The target is a bacterial DUF4258 domain-containing protein.

Target sequence: MARGGEYSIPDSVRDRRGHWIYLTWERWEHIFDEHPEVRDYKHHVFEAIRRGRRFQDSIRPDVYLYYQDRADLPRGNTTVVVVVRFGYNQDATENNFILTAYYVMRRRATSR

Starting binder sequence: MKKVKLSNELLFQAMIMINIVKFGEDKEDLEDYIEIFNGLDKDEQEFIIELIKDFIENKKKSKKEILEKYFPEEFEEWIKMY

Here is the predicted structure of the unmutated complex.
Amino acid sequence: MARGGEYSIPDSVRDRRGHWIYLTWERWEHIFDEHPEVRDYKHHVFEAIRRGRRFQDSIRPDVYLYYQDRADLPRGNTTVVVVVRFGYNQDATENNFILTAYYVMRRRATSR
Amino acid sequence: MKKVKLSNELLFQAMIMINIVKFGEDKEDLEDYIEIFNGLDKDEQEFIIELIKDFIENKKKSKKEILEKYFPEEFEEWIKMY
């Protein structure tokens, strides 16, 4: 449902590997319910997918966690995390969507 | 390897480091590994070295099995975050 408009919030984003990943209203509502710290910062979620690094989940091989460090996160958090499920439709086209997102605090040495 | 205060933060950082060991190919991966490792205190560094060594040497165990051994409570919580 991505429609052109000056103030439309995008419902999909392309990652650094060229995959399209979308956010449903239902998954965004889940994020609000489980991780309310993210509620005003949907752009953090899309930017972490667009520019962030990722790693494969330890249990689910079709799930990846994208992450990006940011200086503007609340409550001392340093990193936005976005959990994405990769898959395919019956016609073999990609079907990749955001499961959830949250913030974490992690340490890095480069900020001396 | 005395007392390391385990946390979801350290687990998350360990997951990144293991993924880089398994799949890392470029300068950006190496830089991220180094930044994470150098941000840890001495006891945490020793803990992570033992974890990475176990992952590399223990070809019969998966990433999941290694992480559960070193982070038994944190890994269980992590699974529930989705």

All structures and outcomes here are computed, and none has been confirmed by experiment.

The first variant combines G39S and Y82Q and scores far below the starting design. Binder G39, in helix 2, only grazes target R107 to A109, while the C-terminal Y82 packs against target D57 and V83 and hydrogen-bonds to D57. No reliable complex is predicted, so the two mutations cannot be judged separately, and the starting design remains the running best.

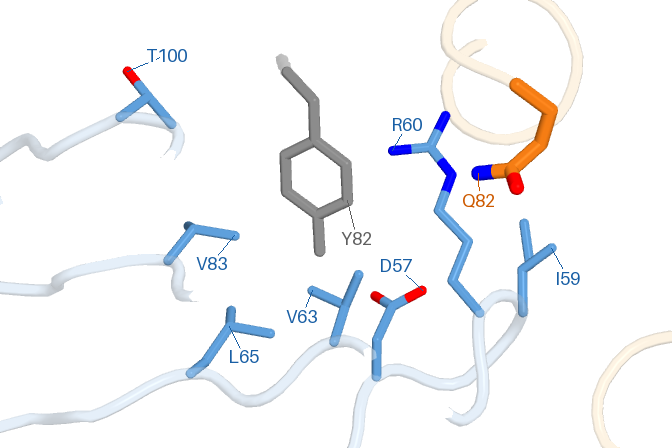
Y82Q near target D57 and V83, with the old side chain gray, the new one orange and target residues blue. Here and below, any dashes link polar atoms that lie close in one sampled model; some don't hold up in repeat predictions, and the text doesn't count them.

Together, M15F, E28L and E35D are predicted to weaken binding sharply. In the running best, M15 of helix 1 rests on target F55, while E28 and E35 of helix 2 form salt bridges, the first with target R16 and R53 and the second with target R108. Leucine cannot pair with arginines, a plausible cost, although the variant gives no dependable pose in which to check this.

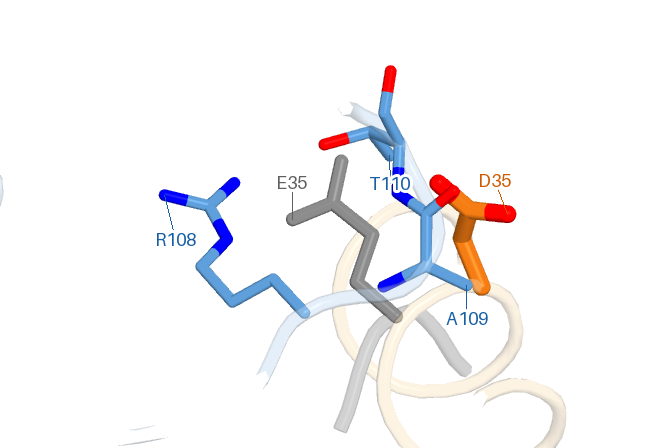
E35D beside target R108, A109 and T110.

The combination of N38H, E44R and Y82R is computed to be strongly unfavorable, and its placement is uncertain. Binder N38 only brushes target A109, but E44 in helix 3 forms a salt bridge with target R107. Reversing that charge and adding another arginine at the C-terminus may repel a surface already rich in arginine.

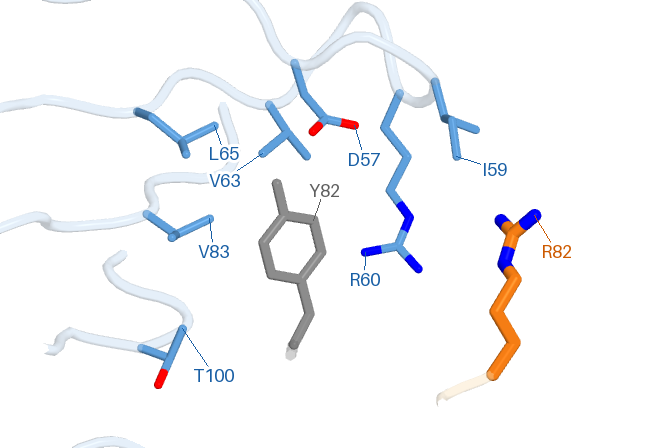
Y82R near target D57, R60 and V83.

A variant carrying I36Y, L40V and M81F also scores far below the running best. Binder I36 and L40 lie at the fringe of the interface near target R107, and M81 in helix 5 packs against target Y102. With no convincing pose for the variant, these few contacts leave the drop unexplained.

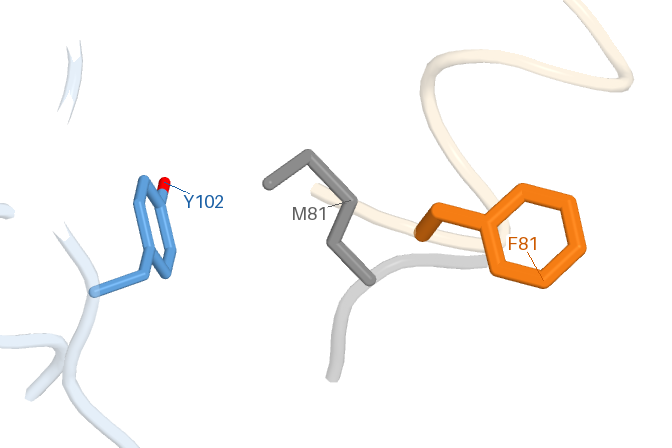
M81F beside target Y102.

With E9A, M81W and Y82Q, binding is predicted to weaken greatly. Binder E9, in helix 1, lies along target M105 to R107, holding R107 through both a salt bridge and a hydrogen bond to its backbone. Alanine gives up the charge pairing, which may matter, but the contacts with target Y102 and D57 are altered at the same time and no clear complex emerges.

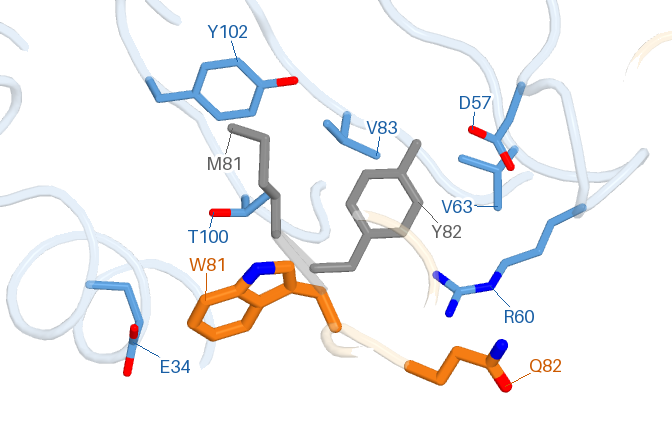
M81W and Y82Q near target D57, V83 and Y102.

The single mutation K64R is computed to be highly unfavorable. Binder K64, in helix 4, packs against target I59, and with arginine the binder has no well-defined position. The charge is unchanged, so the broader guanidinium group may fit poorly here, though one packing contact hardly explains so large an effect.

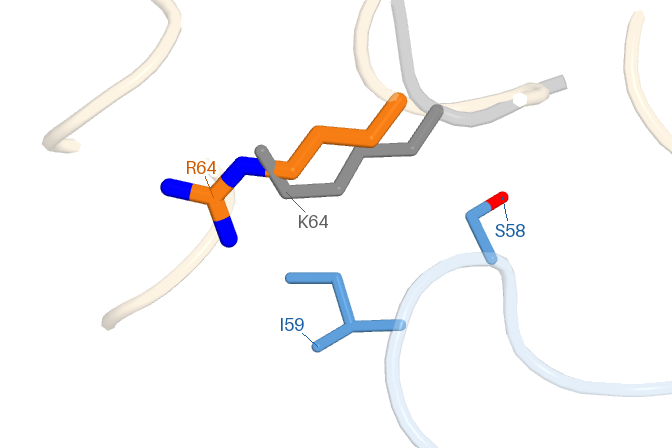
K64R next to target S58 and I59.

Introducing D29N, D32P and L40M gives a score far below the running best and no trustworthy pose. Both aspartates of helix 2 form salt bridges with target R53, and D32 also pairs with target R106 and hydrogen-bonds to target Y67. Two negative charges disappear and proline may distort the helix, either of which could outweigh the change at the peripheral binder L40.

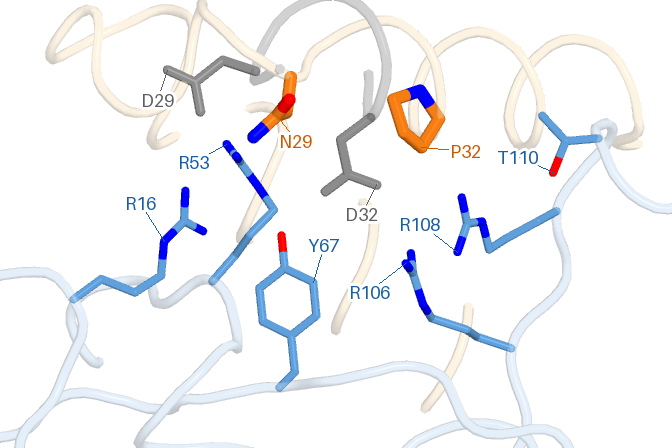
D32P and D29N facing target R53, Y67 and R106.

On its own, K63A is predicted to weaken binding. Binder K63 reaches from helix 4 to hydrogen-bond with the backbone of target Q56 and pack against target S58. The variant's placement is uncertain, but alanine has neither the length nor a polar tip, suggesting that this position needs a side chain able to reach the target.

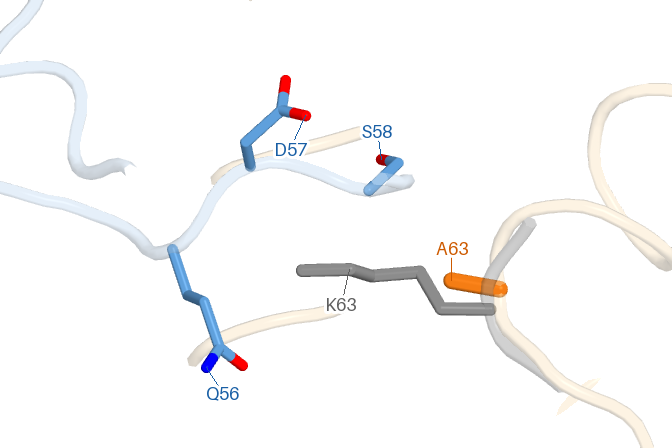
K63A near target Q56, D57 and S58.

The variant with Q13D, E35L and M81F scores above the starting design and becomes the running best. In helix 1, Q13 packed against target R106 and hydrogen-bonded to the backbone of target R107, whereas D13 forms a salt bridge with R106. Binder L35 gives up the bonds to target R108 and A109, and F81 does not keep a steady hold on target Y102. Elsewhere, binder F23 gains packing against target Q56, and binder D32 against target R53. The new charge pair may offset the losses, but no mutation can be credited alone.

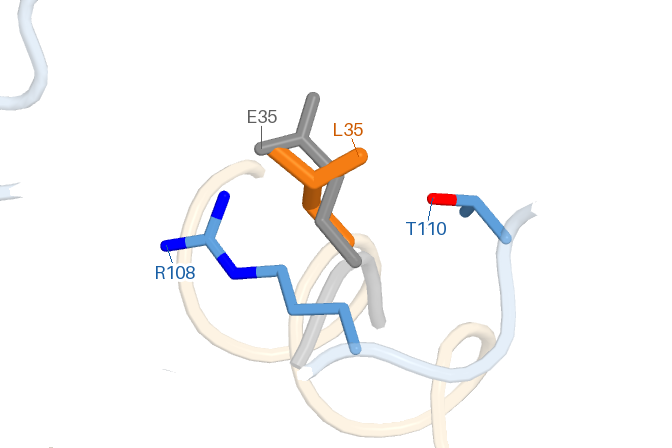
E35L near target R108 and T110.

Next, D32E is computed to be favorable, and it is carried forward. Binder D32 packed against target R53, formed a salt bridge with it and hydrogen-bonded to target Y67. Glutamate loses the salt bridge but keeps the other contacts and adds packing against Y67. Its extra methylene group probably lets helix 2 fit more closely against these strand residues.

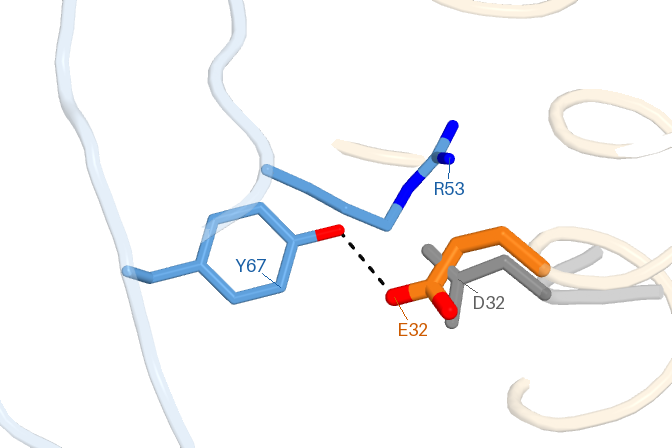
D32E beside target R53 and Y67.

The pair K63E and Y82Q is predicted to strengthen binding, and both mutations enter the running best. Binder position 63 trades a hydrogen bond with target Q56 for a hydrogen bond and packing with target S58, so a long polar side chain of either charge can apparently serve. Binder Q82 leaves the tyrosine's contacts with target D57, I59 and R60 and hydrogen-bonds to target Y102, while neighboring F81 now packs against target H35 and Y102. Y82Q also appeared in two low-scoring variants, so its effect may depend on the accompanying residues.

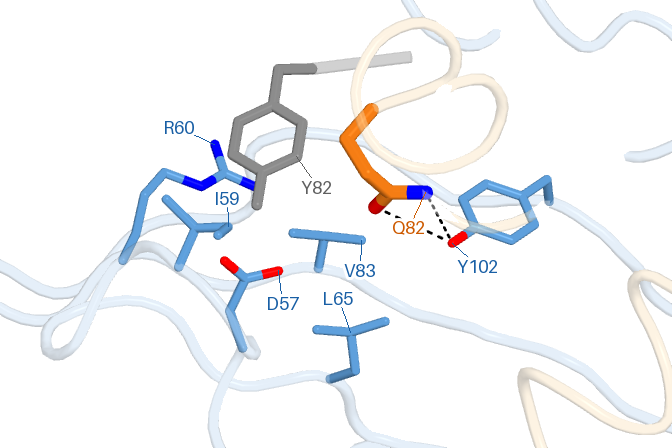
Y82Q among target D57, I59, R60 and Y102.

Combining F12D, D13S and E28S is computed to be very unfavorable, with no credible complex. Binder F12, in helix 1, sits against target F55, Y67, V81 and R106, and aspartate would put a charge into this largely hydrophobic patch. The serines also remove salt bridges, from D13 to target R106 and from E28 to target R16 and R53. Any of these losses could contribute.

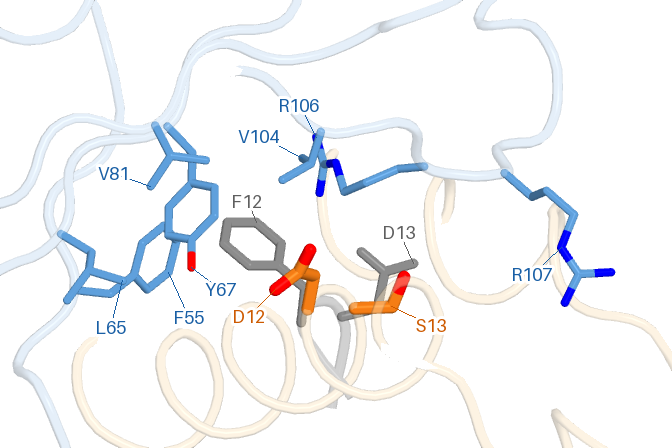
F12D and D13S near target F55, Y67, V81 and R106.

With D13N and L35D, the design scores above the running best and replaces it. Binder N13 exchanges the salt bridge to target R106 for a hydrogen bond and packing, and also bonds to the backbone of target R107. Binder L35 had only packed against target R112, whereas D35 forms a salt bridge with target R108 and hydrogen bonds with target A109 and T110. Binder E9 and E32 regain salt bridges with target R107 and R106, respectively, and F12 again touches target V104. The two polar side chains seem to secure the target's C-terminal loop, though their shares cannot be separated.

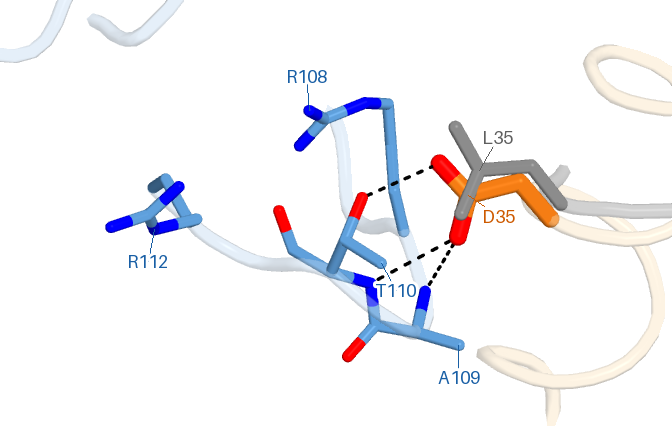
L35D alongside target R108, A109, T110 and R112.

The mutations I16L, D41Y and E44I are together predicted to weaken binding severely. Binder I16, in helix 1, packs against target F55, Y67 and R106, and leucine would change the shape of that fit. The other two mutations strip negative charge from around target R107, which D41 skims and E44 holds in a salt bridge. Either effect is plausible, as the variant has no settled pose.

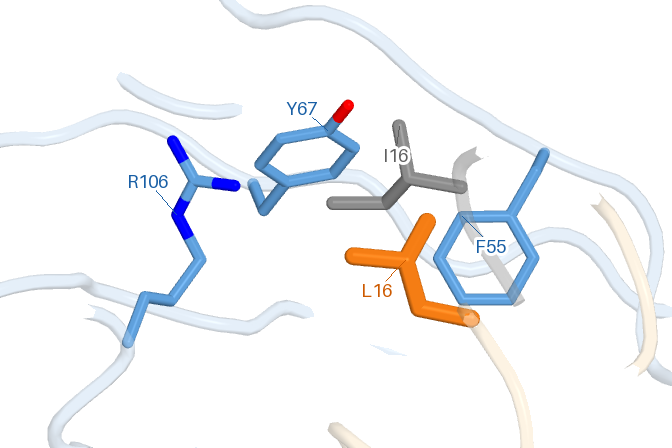
I16L against target F55, Y67 and R106.

A large drop below the running best follows F12A, N38D and E63D, and the binder is not reliably placed. Alanine removes the ring that covers target F55, Y67, V81, V104 and R106, probably leaving a gap. Aspartate at binder position 63 may also be too short to reach target S58, while N38 had little contact to lose.

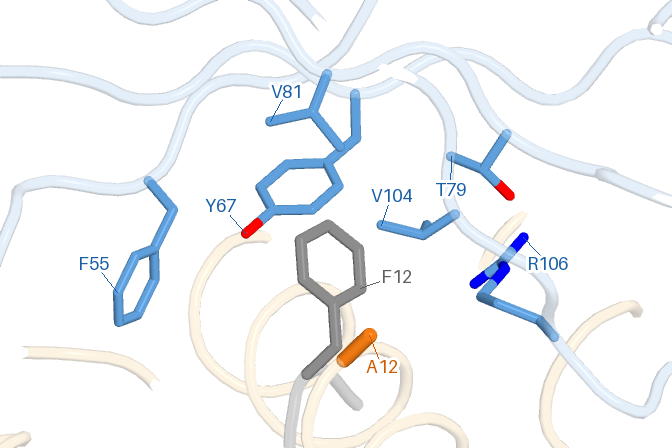
F12A near target F55, Y67, V81, V104 and R106.

Pairing E44I with F81V is computed to be markedly unfavorable and yields no clear binding arrangement. Isoleucine cannot form the salt bridge with target R107, and valine offers less surface to target H35 and Y102 than phenylalanine does. Every variant replacing binder E44 has fared badly, which suggests that its charge matters, although it has never been changed alone.

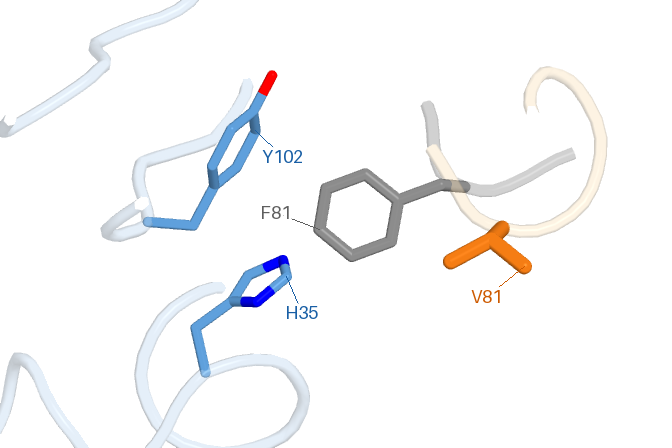
F81V beside target H35 and Y102.

The double mutation E9K and N13R scores far below the running best. Binder K9 packs against target M105 and R106 but loses the salt bridge to target R107. Binder R13 packs against R107 and bonds to the backbone of R106, replacing the asparagine's hydrogen bonds. Binder D35 also loses its bonds to target R108 and A109. Two positive charges beside this run of arginines probably displace the loop, so the effect spreads beyond the mutated sites.

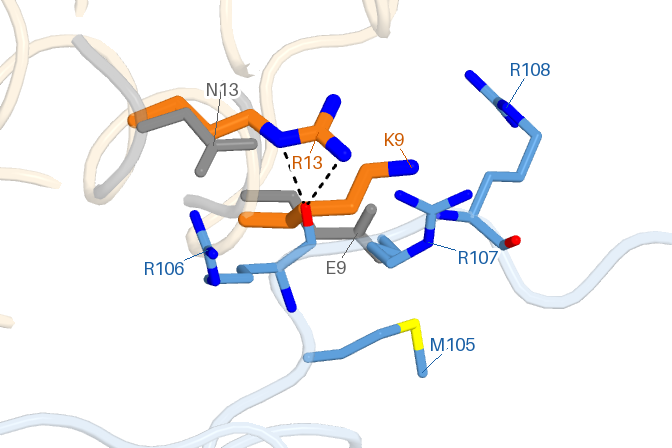
E9K and N13R facing target M105 to R108.

Making N19A and E63M is predicted to weaken binding considerably. Binder N19, in helix 1, packs against target F55 and hydrogen-bonds to the backbone of target Q56, and binder E63 hydrogen-bonds to target S58. Neither new side chain can supply such bonds. Their loss may loosen this edge of the interface, though the pose is too uncertain to show it.

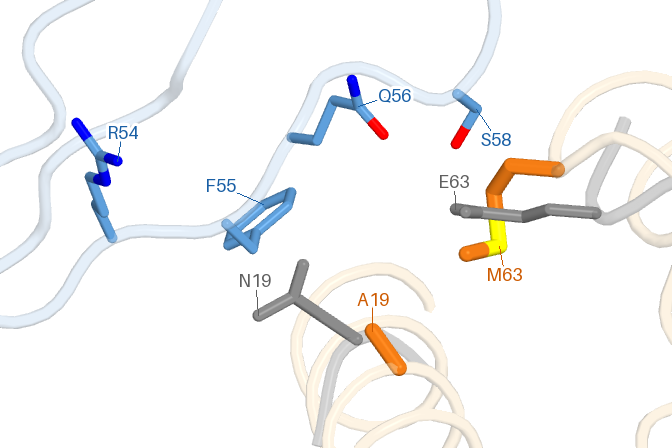
N19A and E63M near target F55, Q56 and S58.

The variant with K22R and L40F is computed to be strongly unfavorable and lacks a dependable pose. Binder K22 in helix 1 and L40 in the loop after helix 2 make only glancing contact with target Q56 and R107, respectively, so the contacts do not explain the result. L40 may help support the binder's own fold, but it has only been tested alongside other mutations.

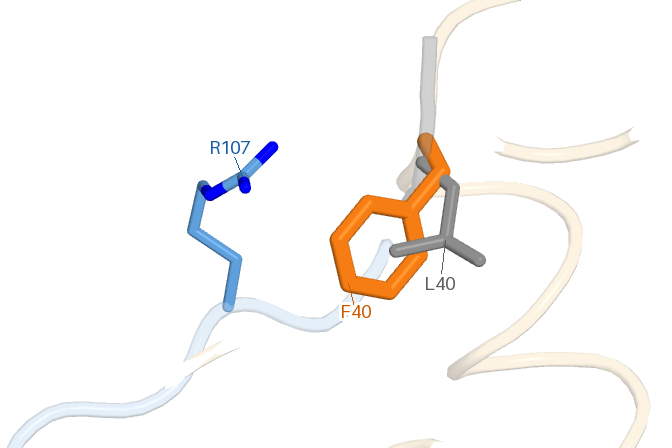
L40F near target R107.

The best design overall is the one reached with D13N and L35D. It differs from the start by Q13N, D32E, E35D, K63E, M81F and Y82Q, scores far above it and has a confidently predicted interface.

Final binder sequence: MKKVKLSNELLFNAMIMINIVKFGEDKEDLEEYIDIFNGLDKDEQEFIIELIKDFIENKKKSEKEILEKYFPEEFEEWIKFQ

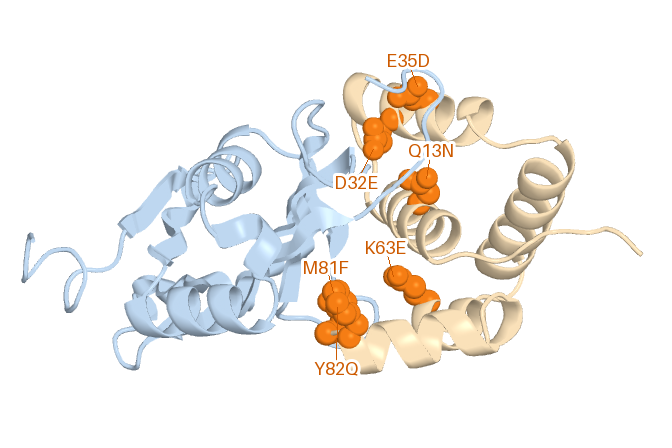
The final complex, with the target pale blue, the binder pale orange and side chains that differ from the start as orange spheres.

For this target, the predictions favor a hydrophobic center bordered by acidic and polar side chains. Binder F12, M15 and I16 cover the strand surface around target F55 and Y67, with an aromatic ring preferred at position 12. Binder F75 and I79 pack against target I59, and W78 and F81 against target Y102.

The target's arginines call for carboxylates. Binder E28 and D29 pair with target R53, E9 and E44 with target R107, and D35 with target R108. At position 32, glutamate is favored over aspartate for its fit against target Y67. Hydrogen bonds from binder N13, N19, E63 and Q82 complete the edges, at target R106, Q56, S58 and Y102, respectively.

The predictions argue against positive charge facing target R106 to R108, a small or charged residue at position 12, proline in helix 2, alanine at position 63 and arginine in place of K64. Only the last two were tested alone, so the others are inferences from combined mutations.